Minibinder variants against a uracil-DNA glycosylase-like domain-containing protein

The target was a uracil-DNA glycosylase-like domain-containing protein.

Target sequence: MIETHAFGNFVPQDAKYLILGSFTAKQAAKENTAYDGSYDWFYATKRNQFWPILEAVYELELNNKLSKQKLFSDLGIAMADIILQCERKEDNNLDNNLVNFVYNIDEIAKILDKNQIEKIFFSSRFVEKKFKQIFKGIIDRYPNIQLITLPSPSPRFARMSKEQKIMKYKELLPKLN

Starting binder sequence: MSEDMKDLLEHIKVMIEKSKDNPEIASEFYAIYMNPTYTYEQAQDHYFKVFDKYFDAKAAAAQ

Predicted complex (target, then binder):
Amino acid sequence: MIETHAFGNFVPQDAKYLILGSFTAKQAAKENTAYDGSYDWFYATKRNQFWPILEAVYELELNNKLSKQKLFSDLGIAMADIILQCERKEDNNLDNNLVNFVYNIDEIAKILDKNQIEKIFFSSRFVEKKFKQIFKGIIDRYPNIQLITLPSPSPRFARMSKEQKIMKYKELLPKLN
Amino acid sequence: MSEDMKDLLEHIKVMIEKSKDNPEIASEFYAIYMNPTYTYEQAQDHYFKVFDKYFDAKAAAAQ
């Protein structure tokens, strides 16, 4: 049984792993970023390297939402973002500043309560830092979960080549059986 | 200097080299790299803007 949360959560049956990102593409589009914003699944922007990296790691074509969800179901990977909602604030005339983050605390807690998650993968150091700062109560409840940070799949994370990221993802992510 | 700023400067250093065939974009990256007054947030915001110029210019050249 496949479960997908309305805000981009995806929880396959018997999930053992959780990948956490910062925003859904919809929230990033509301920030008016250059990342084309309105795609209907995680990391689906043209510029993001996430799915091309996973294609190389698992030697599969991942050209639509269903193939991506099938891979994650086969791997036992749930997928969610730590930020559920954010707003543009116009106090002090600060253009494009995002404020008033609403964190996805309750839904992430439900994922951990309903599944025996062994590892949480952060899609960047930003996500790792925010998770450790904001979700400390969850961390304390699940001391045996490994916390692992992936190199950002954004091409703006330029200190690692795409090939170097592929090698690192292959090392860190679970194997297909 | 913060670890975040050190990391950002490493990305910028790579991009100065990758953009060397476009001197205007390379000089914009270098200006960020050498600006002693930037906070991390200011440097990151500027880096994102120049990176988008680089990426758009590279995509246009490939067509």

Every binding verdict below was computed from a predicted structure, and nothing was measured.

Mutant 1 was F51M, which, per the model, probably impaired recognition of the target severely. In the starting binder, F51 on helix 3 lay against target loop residues P155 and R156. With methionine there, the binder could not be placed reliably. A flat ring can cover both a proline and an arginine side chain, and a flexible thioether may have been a poor substitute. The starting design remained the baseline.

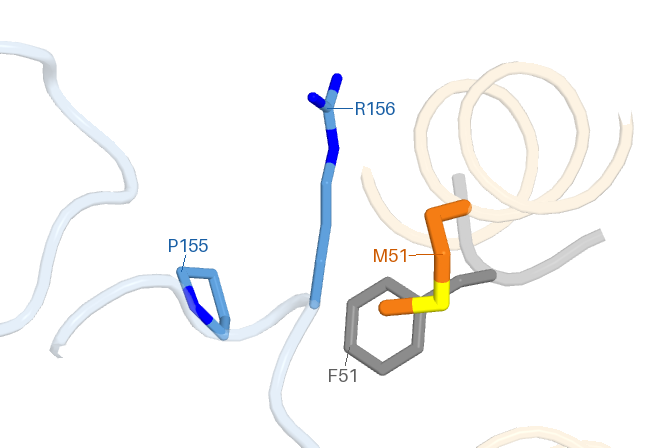
F51M beside target P155 and R156, with the old side chain in gray, the new one in orange and target residues in blue. Dashes in these pictures mark polar contacts in a single prediction; only those that persist from model to model count as bonds in the text.

With D7E, mutant 2, the predicted complex seemed more tightly bound. On binder helix 1, D7 had formed a salt bridge with target R159. E7 kept it, added another to target R125 and rested against target F157, while binder E10 gained its own bridge to R159. The extra methylene probably let the same negative charge reach both arginines. D7E entered the baseline.

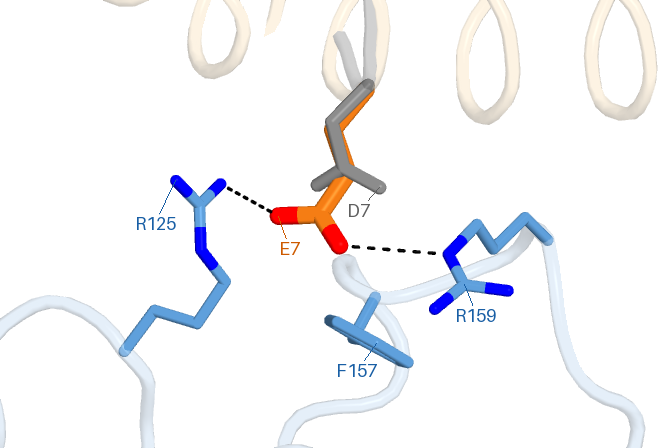
D7E with target R125, F157 and R159.

Mutant 3, F48W, had a likely positive binding outlook in the model. On binder helix 3, F48 had leaned on target R156, and W48 extended that contact to target D95. Binder K49 also came to lie against target L94. The larger indole appeared to span the two target loops better than a phenyl ring did. F48W was carried forward with D7E.

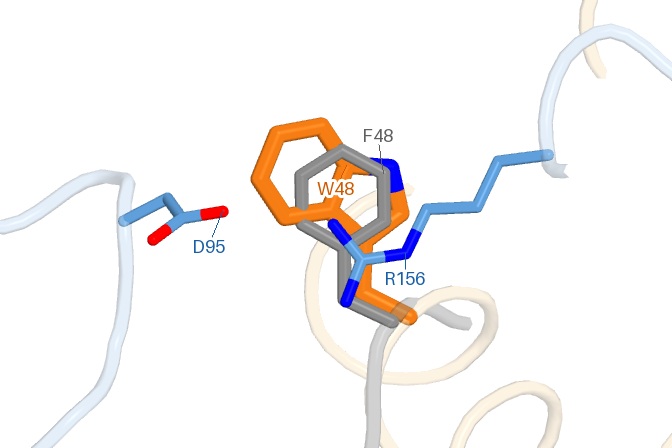
F48W with target D95 and R156.

Mutant 4 was D45A, which was predicted to leave recognition of the target about the same. D45 on binder helix 3 had only grazed target L94 and N96. A45 settled against L94, and binder Q44 gained a hydrogen bond to N96. A methyl group is a reasonable neighbour for leucine, but the new contacts brought no clear advantage, and the baseline kept D45.

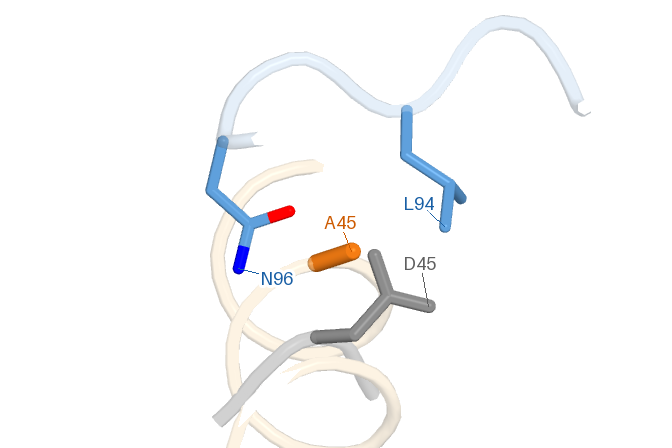
D45A with target L94 and N96.

With E7R+D52A, mutant 5, the modelled complex seemed far more loosely bound. Binder E7 had paired with target R125 and R159 and touched F157, while D52 on binder helix 3 had paired with target R47 and R156. No dependable arrangement emerged for the mutant. Putting a positive charge beside one arginine pair and removing a negative charge from the other were both plausible causes, and their effects could not be separated. Neither edit was kept.

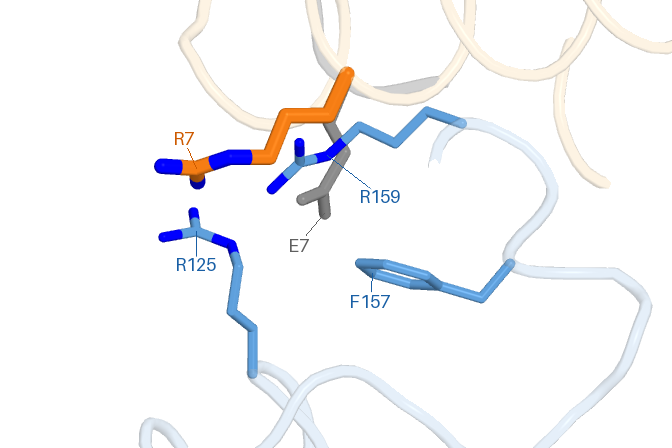
E7R laid onto the baseline pose, with target R125, F157 and R159.

For mutant 6, D56R, the computed binding outlook was strongly negative. D56 on binder helix 3 had formed a salt bridge with target R47 in the starting design but only brushed it in the baseline. With R56, the binder's position became uncertain. Losing so light a contact hardly explained the drop, though repulsion between the new arginine and target R47 might have. D56 stayed.

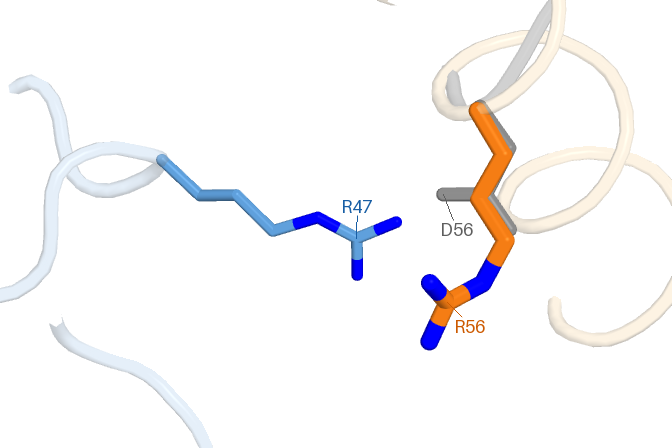
D56R superimposed on the baseline pose, beside target R47.

Per the model, mutant 7, E7M+D52S, probably impaired recognition of the target greatly. The edits removed the binder carboxylates that had bridged target R125 and R159 from position 7, and target R47 and R156 from position 52. No convincing docking remained. Since neither new residue was positive, simply neutralizing both sites seemed enough to do the damage, although each edit's share was unknown. The baseline was unchanged.

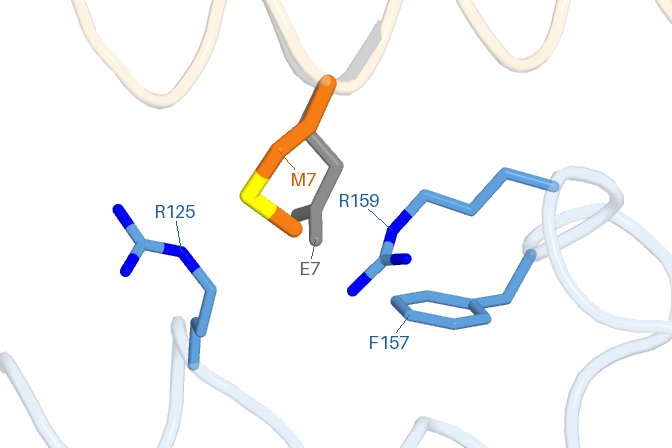
E7M laid onto the baseline pose, with target R125, F157 and R159.

With D52P, mutant 8, the predicted complex seemed much more loosely bound. Binder D52 had held salt bridges to target R47 and R156. The mutant sat differently on the target, with P52 only skimming target R141. Proline carries no charge and lacks the backbone NH that a helix uses for hydrogen bonding, so it may have disturbed helix 3 as well as removing the bridges. The edit was dropped.

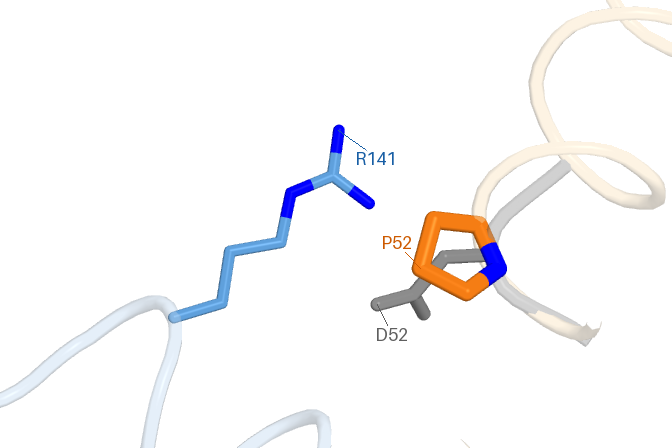
D52P near target R141, with the previous binder laid onto the new pose.

The modelled binding outlook for mutant 9, A59E, was likely positive. A59, near the end of binder helix 3, had made no consistent contact, whereas E59 formed a salt bridge with target R47. Elsewhere, binder F55 picked up target P155 and binder K49 lost touch with target L94. The long acidic side chain probably helped by reaching a positive loop that alanine could not engage. A59E joined D7E and F48W in the baseline.

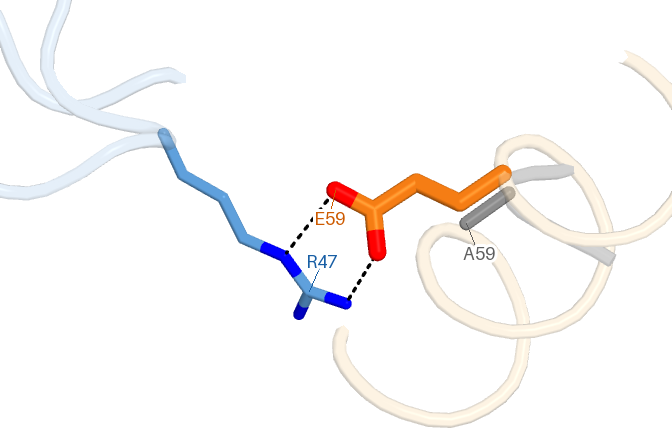
A59E with target R47.

Mutant 10 repeated D45A on the updated baseline, and per the model it probably left recognition of the target intact. Here binder D45 already rested on target L94, and A45 did the same. That contact apparently needed only the part of the side chain nearest the backbone, with the carboxylate adding little. The edit was not adopted.

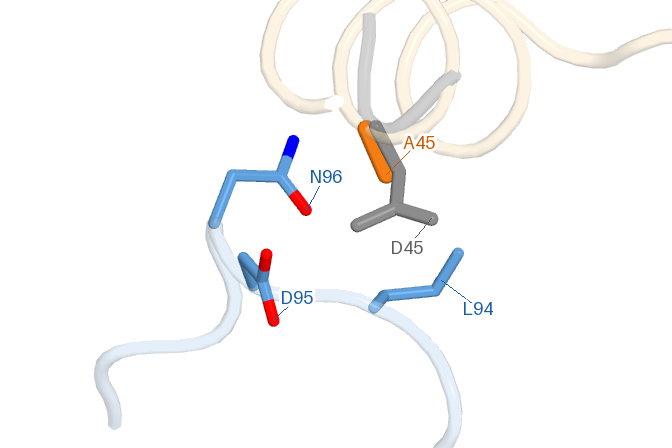
D45A with target L94, D95 and N96.

With H11R, mutant 11, the computed complex seemed far more loosely bound. H11 on binder helix 1 had nestled against target F157 and R159 and hydrogen-bonded to the backbone of target A158 and R159. The arginine mutant had no trustworthy placement. Bonds to a backbone demand a particular distance and angle, which the compact imidazole probably supplied. Arginine is longer and would also have brought positive charge close to target R159. H11 was retained.

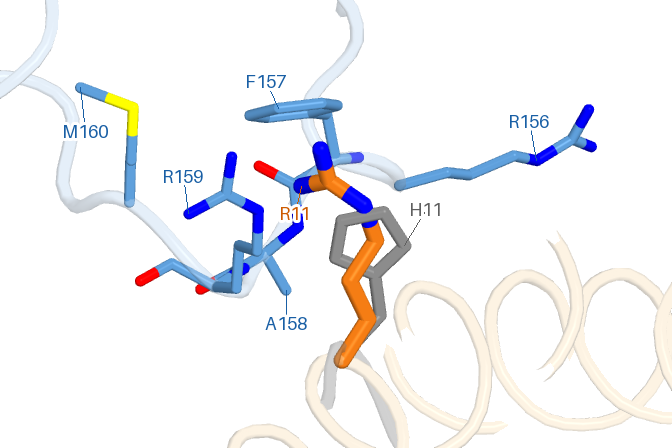
H11R superimposed on the baseline pose, with target R156, F157, A158, R159 and M160.

Mutant 12, F51W, had a likely negative binding outlook in the prediction. Binder W51 kept the contacts that F51 had made with target P155 and R156 and also reached target R47. However, binder F55 lost its contact with P155, and binder E59 lost its salt bridge to R47. An aromatic ring seemed to preserve the local packing, but the bulkier indole may have crowded its neighbours out of their interactions. The baseline kept F51.

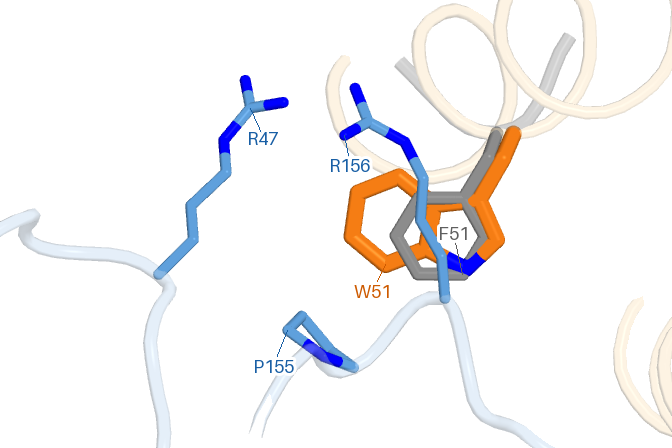
F51W with target R47, P155 and R156.

Mutant 13 was H11I, which was predicted to impair recognition of the target severely. Binder I11 still lay against target F157 and R159, but the hydrogen bonds to the backbone of target A158 and R159 were gone. Binder E10 also stopped packing against R159. Isoleucine has no polar side-chain atoms, and the result suggested that filling this space was not enough without histidine's hydrogen bonds. The edit was discarded.

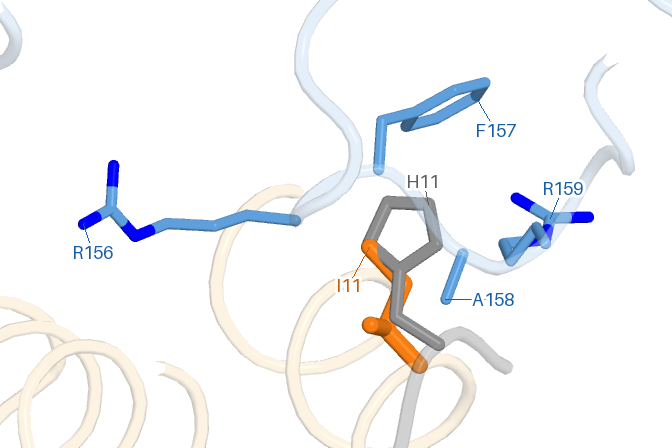
H11I with target R156, F157, A158 and R159.

With D45A+F55M, mutant 14, the modelled complex seemed more tightly bound. Both edits lay on binder helix 3. A45 touched target L94 just as D45 had, while M55 kept the contact of F55 with target R47 and gave up the one with target P155. These contacts did not explain the gain. D45A alone had been neutral, which hinted at a role for the flexible methionine, but F55M was never tested alone and the credit stayed with the pair. Both edits entered the baseline.

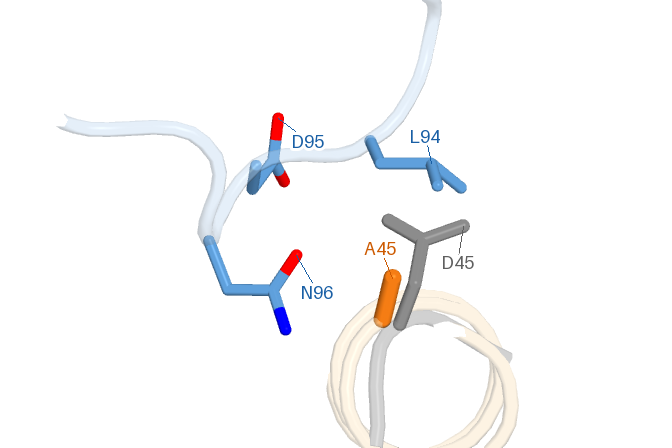
The D45A edit of D45A+F55M, with target L94, D95 and N96.

For mutant 15, D4A+F51E, the predicted binding outlook was strongly negative. D4 on binder helix 1 had formed salt bridges with R125 and K129 on a target helix, and binder F51 had covered target P155 and R156. The model could not settle on a bound arrangement. Alanine could not supply the charge of D4, and glutamate probably could not replace a ring's packing, even beside an arginine. Either loss might have dominated, and neither edit was kept.

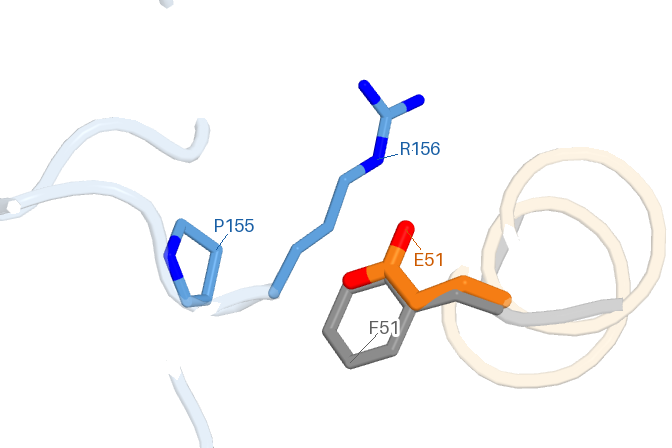
F51E laid onto the baseline pose, with target P155 and R156.

Per the model, mutant 16, E7Y+E10Y, probably impaired recognition of the target greatly. Binder E7 had bridged target R125 and R159, and binder E10, a helical turn away, had both touched and paired with R159. With the two tyrosines, no reliable complex was found. Tyrosine can stack on arginine, but here that apparently did not make up for the lost charges or the added bulk. Both glutamates stayed.

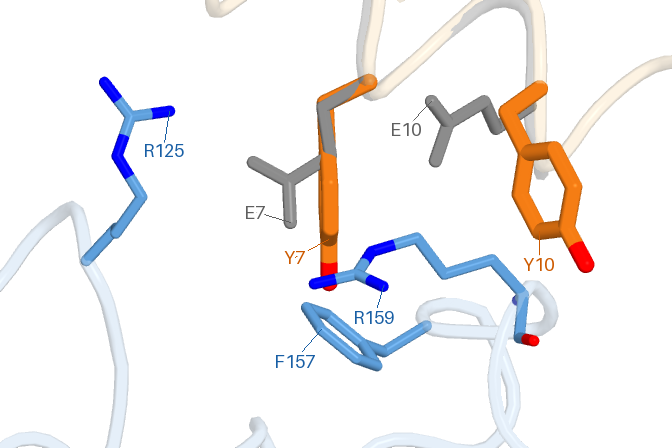
E7Y+E10Y superimposed on the baseline pose, with target R125, F157 and R159.

With H11Q+E59W, mutant 17, the predicted complex seemed much more loosely bound. In the baseline, binder H11 had bonded to the backbone of target A158 and R159, and binder E59 had formed salt bridges with target K46 and R47. The mutant's placement was unresolved. Glutamine can form hydrogen bonds but may not have matched histidine's shape, and tryptophan offered no charge to the basic loop. The two effects could not be told apart, and the baseline stood.

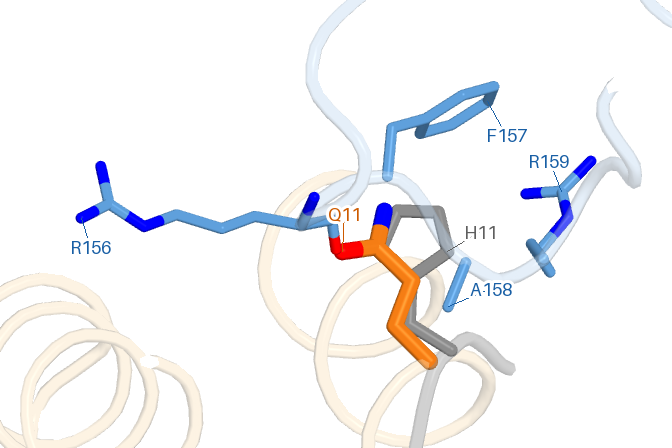
H11Q with target R156, F157, A158 and R159.

The best design overall was mutant 14, which carried D7E+D45A+F48W+F55M+A59E relative to the start. Its predicted binding ranked far above that of the starting design, and its interface was modelled with confidence.

Final binder sequence: MSEDMKELLEHIKVMIEKSKDNPEIASEFYAIYMNPTYTYEQAQAHYWKVFDKYMDAKEAAAQ

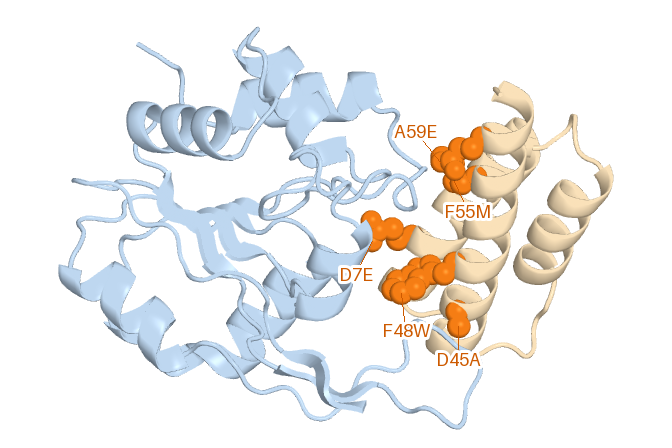
The whole final complex, with the target in pale blue, the binder in pale orange and the side chains that differ from the start as orange spheres.

The predictions favored a binder that met this positively charged surface with acidic side chains arranged around a few well-fitted rings. On binder helix 1, that meant D4 facing target R125 and K129, the longer glutamate at position 7 spanning target R125 and R159, and E10 beside R159. Binder position 11 did best as histidine, which combined packing with hydrogen bonds to the target backbone, while nonpolar binder V14 and M15 covered target A158.

On binder helix 3, the favored design gathered Y47, W48 and F51 around target R156, with tryptophan preferred at 48 and phenylalanine at 51. Binder D52, D56 and E59 surrounded target R47, with D52 also reaching target R156 and E59 reaching target K46. Binder position 45 accepted either aspartate or alanine, and methionine at 55 was favored in combination with A45. The predictions disfavored arginine near the target's basic residues, neutralizing the bridging acids in pairs, proline at binder position 52, a non-aromatic or larger side chain at 51, and every tested replacement of binder H11.